# Nanobody substitutions at the surface of a DUF952 protein

The target is a bacterial DUF952 domain-containing protein. The site is a largely nonpolar surface formed by strands, loops and a helical stretch near the C-terminus.

Target sequence: MLIYKILRRPEWDALCAAGETAGAPVDLADGFIHFSTAAQVVETAAKHFATESDLVLVAVAIEPLGADLKWEVSRGGALFPHLYRRLRRADVVWDTALPLGLCGHIFPEALL

Starting nanobody: EVQLVESGGGLVQPGGSLTLSCAASGFTFTEYIDAWYRQAPGKKRELVAGIFDEANITYMDSVKGRFTISRDNAKNSVYLQMNSLRAEDTAVYYCARQNLSRGSSGPFLHWGQGTLVTVSS

Computed backbone of the complex, before any changes:
């Protein structure tokens, strides 16, 4: 099963250069890396990245994450996947540009 | 079409035990979390426990060590074993199933009707 992180281009570039990241500023502040499921990621973009361009959509498989992945209540009372370690470049299954269109961000068809 | 039906609620003394059951039917998505939530009178609904698989289980802090969530995939059923019950565990308990996959036109969080648990001497 895949979970998704939306990164700003500089955050993605830093992950690639260092091989790992502790996350975006909100992740550092909260002490874990926020992810979204396929069912959640479109709303995550709309609520937290609404006017931002030059984003990267990053897909990560949950199975190798083991006990470092926790499902915790957040937006709307639903469970969201939270990673309690650094994200490694090797954890990334795929990445793609997440461009801003006229009616929100343009997601890969597989996520629609 | 989709349905979650809770059972096993009732009146129990402090320190007692109950097992809640939830039967799921009509679901077609294959990646999901099963969870128990509860709502006490005048309070917001709160997560009690959730299970994605045996390696990915979560509990609220106040029930850790007392409650155990489990799932029987062959019976499409979810259970909550509640031990060492306290008065503050009194609530309506709701089974929920959360779709983790893409692309349904319906809500991704589905609810049962609830079962009442009363812990009183």
């Amino acid at each position: 099963m895949l979970i998704y992180k939306i990164l700003r281009r500089p955050e993605w570039d830093a992950l690639c250069a260092a091989g790992e990241t502790a996350g975006a500023p909100v992740d550092l502040a909260d002490g874990f890396i926020h992810f979204s499921t396929a069912a959640q990621v479109v709303e995550t973009a709309a609520k937290h990245f609404a006017t931002e361009s030059d984003l990267v959509l990053v897909a990560v498989a949950i199975e190798p994450l083991g006990a470092d992945l926790k499902w915790e209540v957040s937006r709307g009372g639903a469970l969201f996947p939270h990673l309690y370690r650094r994200l490694r470049r090797a954890d990334v299954v795929w990445d793609t540009a997440l461009p801003l269109g006229l009616c929100g961000h343009i997601f890969p068809e597989a996520l629609l | 079409e989709v349905q979650l039906v809770e059972s096993g609620g009732g009146l129990v003394q402090p320190g007692g035990s109950l097992t809640l059951s939830c039967a799921a039917s009509g679901f077609t998505f294959t990646e999901y979390i099963d969870a128990w939530y509860r709502q006490a009178p005048g309070k917001k609904r709160e997560l009690v426990a959730g299970i994605f698989d045996e390696a990915n289980i979560t509990y609220m802090d106040s029930v850790k060590g007392r409650f155990t969530i489990s799932r029987d995939n062959a019976k499409n059923s979810v259970y909550l074993q509640m031990n060492s019950l306290r008065a503050e565990d009194t609530a309506v308990y709701y089974c929920a199933r959360q779709n983790l996959s893409r692309g349904s036109s319906g809500p991704f969080l589905h609810w049962g009707q609830g079962t009442l648990v009363t812990v009183s001497s």

All structures and outcomes here are computational predictions that have not been tested experimentally.

In the starting complex, binder Ile33, Leu47, Gln98 and Leu100 cover a patch around target Trp71 and Leu79, while binder Glu31 and Phe52 meet target Met1. Binder Tyr37, Thr58, Gln98 and Arg102 hydrogen-bond to the target backbone. Each mutant is compared with the baseline, the best design up to that point.

## Arg102 to Val

Built from the starting baseline, the Arg102 to Val mutant is the weaker predicted binder. The CDR3 arginine hydrogen-bonds to the backbone of target Ala110 and rests against Ala110 and Leu111. Valine touches target Ala38 and Leu111, but its short hydrocarbon side chain offers neither that bond nor a charge, which may explain the loss.

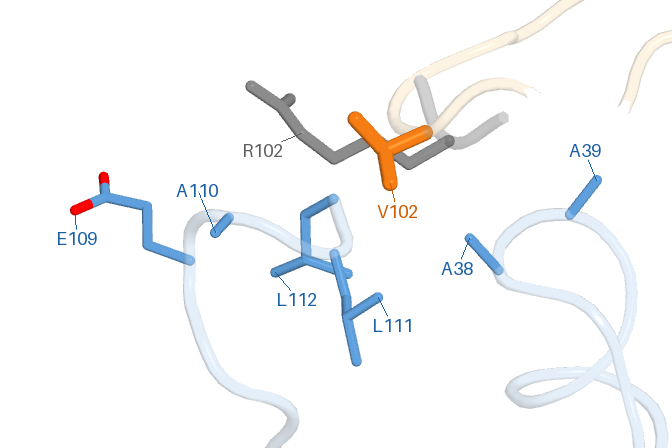
Arg102 to Val, with the old side chain gray, the new one orange, and target residues including Ala38, Ala110 and Leu111 blue. In every panel, a dashed line is a polar contact in that particular model; the discussion ignores those that don't recur across predictions.

## Arg102 to Lys

Arg102 to Lys leaves predicted binding flat against the baseline. Lysine reproduces the backbone bond to target Ala110 and the packing against Ala110 and Leu111, suggesting that another long, positively charged side chain can serve here. The baseline keeps arginine.

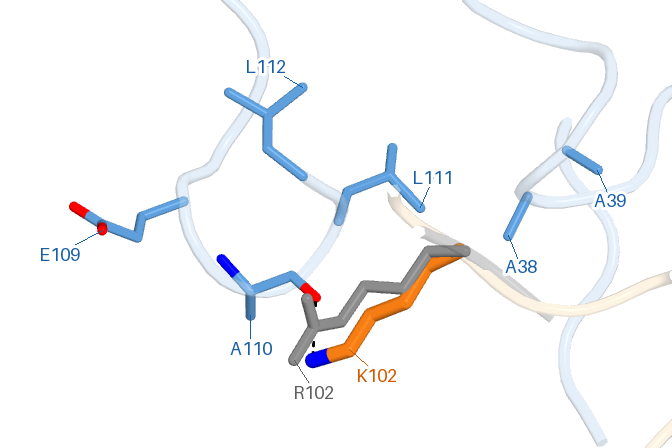
Arg102 to Lys beside target Ala110 and Leu111.

## Arg102 to Ile

Weaker binding is computed for Arg102 to Ile. The mutant cannot be placed reliably on the target, so its contacts are unknown. Like valine, isoleucine is branched and uncharged, and its side chain cannot replace the hydrogen bond to target Ala110.

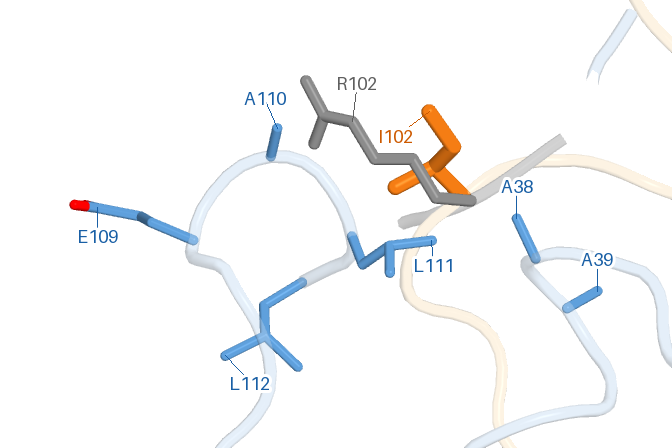
Arg102 to Ile, shown with target Ala110, Leu111 and Leu112.

## Asn56 to His

For Asn56 to His, predicted binding is up. The CDR2 asparagine only grazes target Gly66, Leu69 and Trp71. Histidine hydrogen-bonds to the Gly66 backbone and packs against Gly66 and Leu69, while binder Phe52 and Thr58 gain packing with target Trp71. The imidazole ring probably helps by combining a polar group with a broader surface. His56 is carried forward.

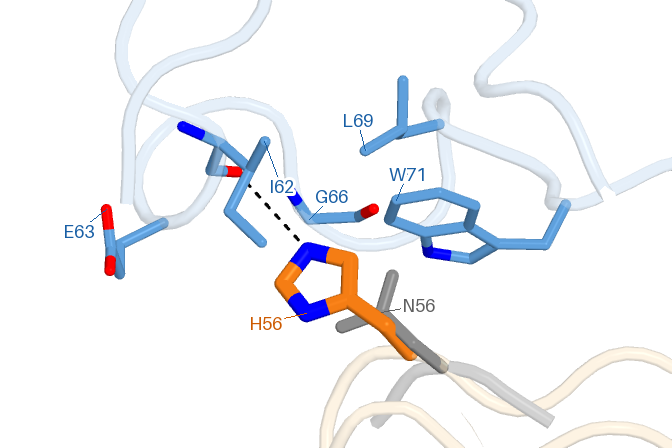
Asn56 to His near target Gly66, Leu69 and Trp71.

## Gly103 to Pro

The Gly103 to Pro mutant, made from the His56 baseline, is the stronger predicted binder. Glycine has no consistent target contact, and proline only brushes target Ala39. Elsewhere, binder Phe108 picks up contact with target Gln40, and binder Arg102 loses target Leu111. With so little direct contact, the benefit may come from proline restricting the CDR3 backbone. Pro103 joins the baseline.

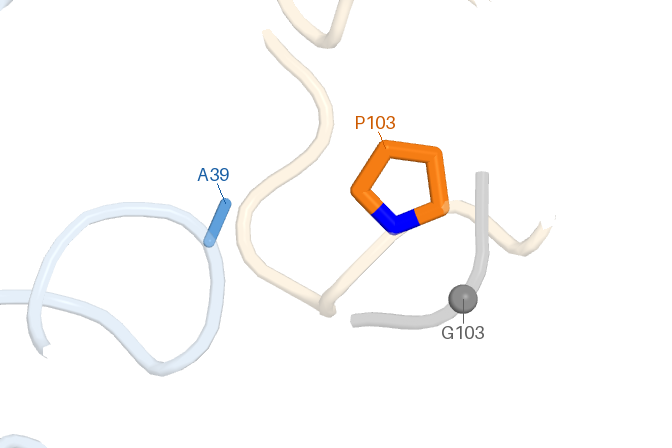
Gly103 to Pro beside target Ala39.

## Ile33 to Val

Ile33 to Val sends predicted binding far below the baseline. Both side chains at this CDR1 position lie against target Trp71 and Leu79, so the contact partners do not explain the drop. Valine is one carbon smaller and may fill the space between these hydrophobic residues less completely.

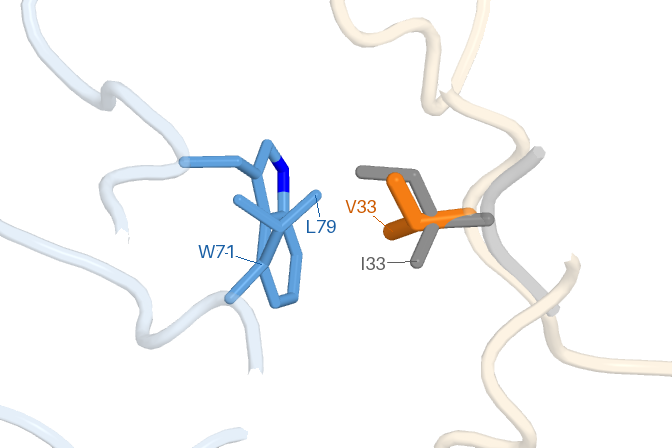
Ile33 to Val with target Trp71 and Leu79.

## Gln98 to Arg

Much weaker binding is computed for Gln98 to Arg. The CDR3 glutamine packs against target Leu79 and hydrogen-bonds to its backbone. No dependable bound arrangement emerges for the mutant. A longer, charged side chain plausibly fits poorly where a neutral amide sits against a nonpolar surface.

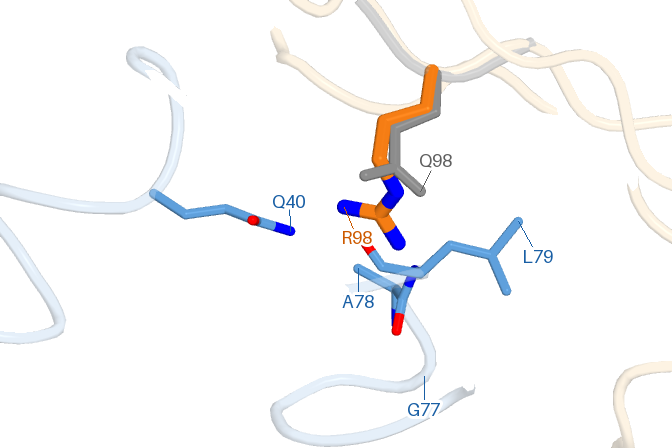
Gln98 to Arg, laid onto the baseline pose, with target Gln40, Gly77, Ala78 and Leu79.

## Glu31 to Phe

For Glu31 to Phe, the prediction is that binding goes up. Either CDR1 residue contacts target Met1, but a nonpolar ring probably suits the methionine side chain better than a carboxylate does.

Other contacts shift as well. Binder Ser101 forms a backbone-to-backbone hydrogen bond with target Ala39, and binder Arg102 regains target Leu111. Binder His56 moves its packing from target Gly66 to Trp71, and binder Leu109 leaves target Ala78. Phe31 is carried forward with His56 and Pro103.

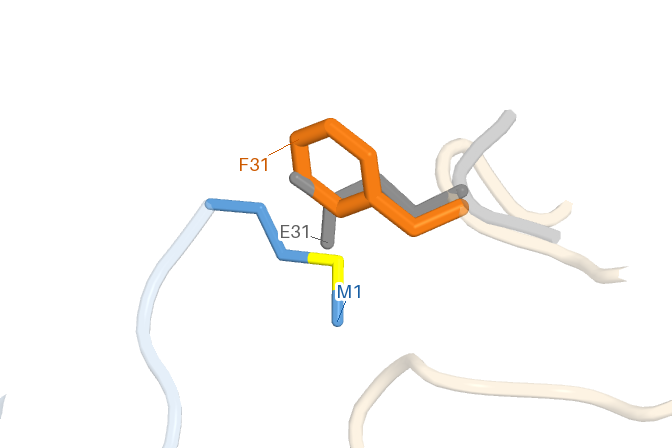
Glu31 to Phe beside target Met1.

## Phe52 to Tyr

Built from this baseline, the Phe52 to Tyr mutant is predicted to be neither stronger nor weaker. The CDR2 ring keeps its contacts with target Met1 and Ile62 but loses Trp71. The added hydroxyl appears to be tolerated without benefit, and Phe52 stays.

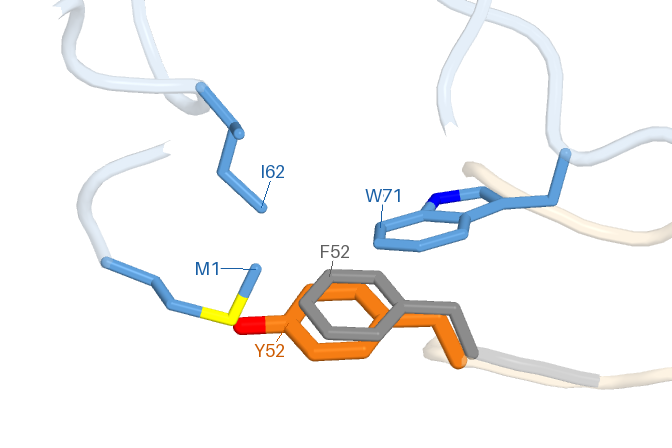
Phe52 to Tyr with target Met1, Ile62 and Trp71.

## Arg102 to Phe

Arg102 to Phe lowers predicted binding sharply relative to the baseline, in which arginine now rests against target Leu111 and Leu112. Phenylalanine keeps both and adds target Ala38 and Val42. Binder Leu100 gains a backbone bond with target Ala39, but binder Ser104 loses its bond to the backbone of target Leu112. Broader hydrophobic contact apparently cannot make up for arginine's charge or flexibility.

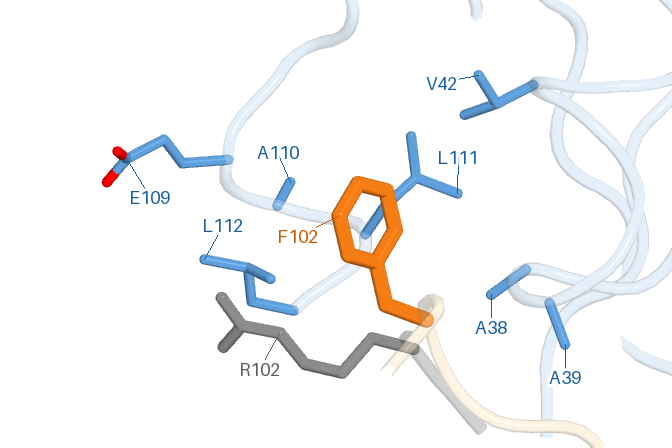
Arg102 to Phe among target Ala38, Val42, Leu111 and Leu112.

## Phe31 to Tyr

Computed binding is far weaker for Phe31 to Tyr. The ring still meets target Met1, but CDR3 loses the backbone bond between binder Ser101 and target Ala39, along with the contacts of binder Pro103 and Ser104 with target Leu112. Given the glutamate result, polar groups may be unwelcome at position 31, although the local contacts do not show why a hydroxyl affects another loop.

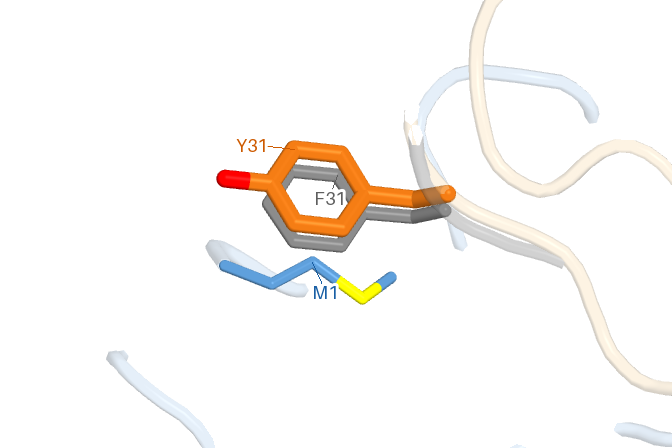
Phe31 to Tyr beside target Met1.

## Leu100 to Ile

For Leu100 to Ile, predicted binding is down by a large margin. Both isomers contact target Met1, Thr37 and Trp71. However, the neighboring binder residues Ser101 and Ser104 lose their hydrogen bonds to target Ala39 and Leu112, respectively. Binder His56 trades target Trp71 for Ile62 and Gly66, and binder Leu109 regains target Ala78. Branching closer to the backbone may displace CDR3 even though position 100 keeps its partners.

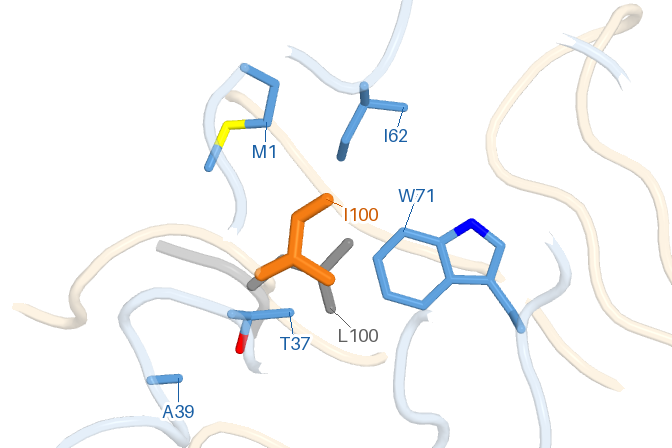
Leu100 to Ile with target Met1, Thr37, Ala39 and Trp71.

## Arg102 to Tyr

The Arg102 to Tyr mutant is a much weaker predicted binder than its baseline. Tyrosine retains target Leu112 and exchanges Leu111 for Ala38. Binder Ser101 loses its bond to target Ala39, binder Pro103 loses target Leu112, and CDR2 packing shifts. As with phenylalanine, a rigid, uncharged ring seems to disturb the surrounding loop.

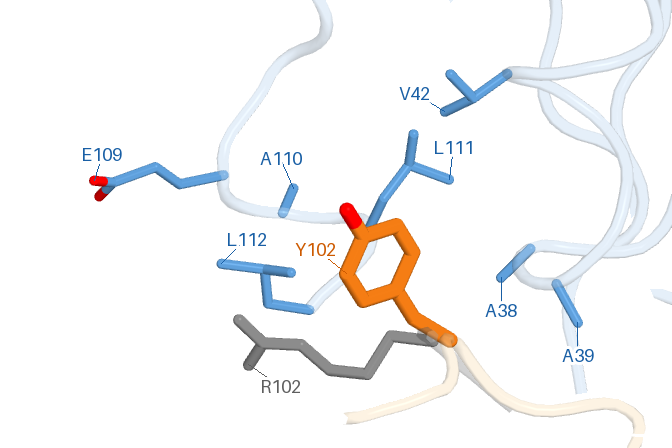
Arg102 to Tyr among target Ala38, Leu111 and Leu112.

## Thr58 to Phe

Thr58 to Phe brings predicted binding far below the baseline. The CDR2 threonine hydrogen-bonds to the backbone of target Trp71, whereas phenylalanine packs against Trp71 and Leu79. Binder Phe52 and His56 both lose Trp71, and His56 loses its bond to target Gly66. New contacts from binder Leu100 to target Ala38 and binder Leu109 to target Ala78 do not compensate. Besides removing a polar anchor, the ring probably crowds its neighbors.

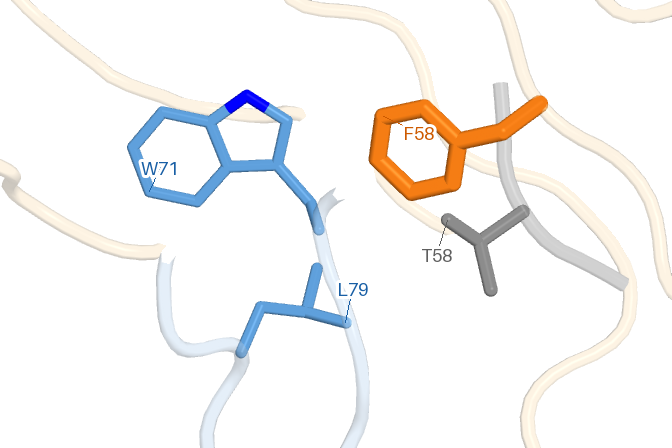
Thr58 to Phe with target Trp71 and Leu79.

## Phe52 to Leu

Weaker binding is computed for Phe52 to Leu. Leucine keeps target Trp71 but no longer reaches Met1 or Ile62. Binder Thr58 and Ser101 lose their hydrogen bonds and binder Arg102 loses target Leu111, while binder Leu109 regains target Ala78. Since tyrosine is tolerated, an aromatic ring spanning Met1 and Ile62 appears to be what matters.

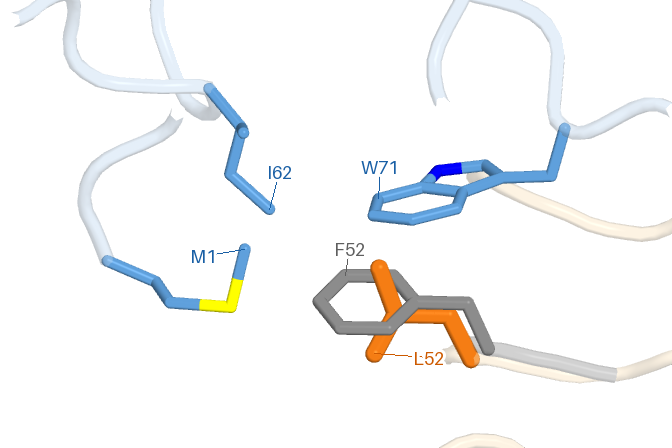
Phe52 to Leu with target Met1, Ile62 and Trp71.

## Ile33 to Ala

For Ile33 to Ala, predicted binding is sharply down. The mutant's placement is too uncertain to assign contacts. Alanine removes most of the side chain that meets target Trp71 and Leu79, and together with the valine result this suggests that the position needs isoleucine's bulk.

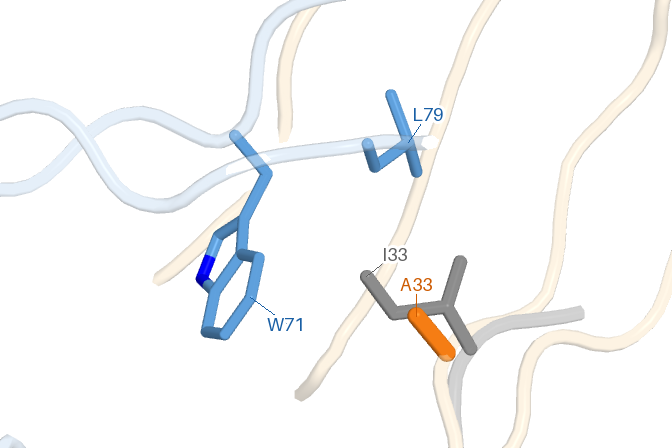
Ile33 to Ala with target Trp71 and Leu79.

## Final design: Glu31 to Phe, Asn56 to His and Gly103 to Pro

The best design of the series carries Phe31, His56 and Pro103. It is predicted to bind far better than the start, and its interface is modelled with confidence.

Final nanobody: EVQLVESGGGLVQPGGSLTLSCAASGFTFTFYIDAWYRQAPGKKRELVAGIFDEAHITYMDSVKGRFTISRDNAKNSVYLQMNSLRAEDTAVYYCARQNLSRPSSGPFLHWGQGTLVTVSS

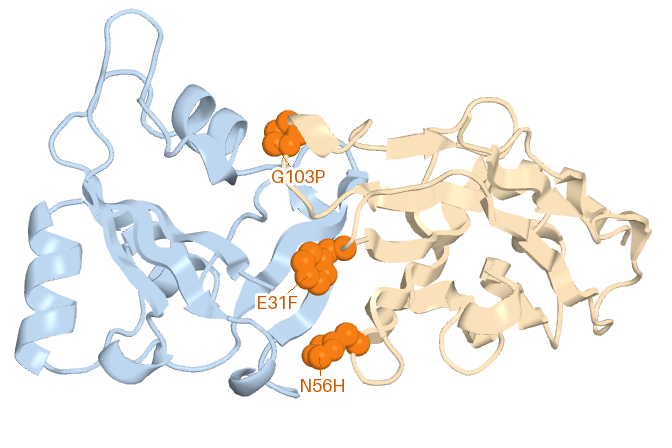
The final complex, with the target pale blue, the binder pale orange and the side chains that differ from the start as orange spheres.

## What this target wants from a binder

The predictions favor closely fitted hydrophobic side chains over target Met1, Ile62, Trp71 and Leu79. On the binder, this means phenylalanine at 31, isoleucine at 33, an aromatic ring at 52 and leucine at 100.

Around that core, they favor polar groups that reach the target backbone: binder His56, Thr58 and Gln98 bond to target Gly66, Trp71 and Leu79, respectively. In CDR3, they favor a long, positively charged residue at 102 and proline at 103, with Ser101 and Ser104 bonded to target Ala39 and Leu112. Binder Tyr37, Leu47 and Phe108 also line the interface, although neither they nor the serines are varied here.

The substitutions to avoid, by these predictions, are smaller residues at 33, leucine at 52, phenylalanine at 58, arginine at 98, and branched or aromatic residues at 102. Even close chemical relatives, such as tyrosine at 31 or isoleucine at 100, can keep the same target partners and still lose much predicted binding.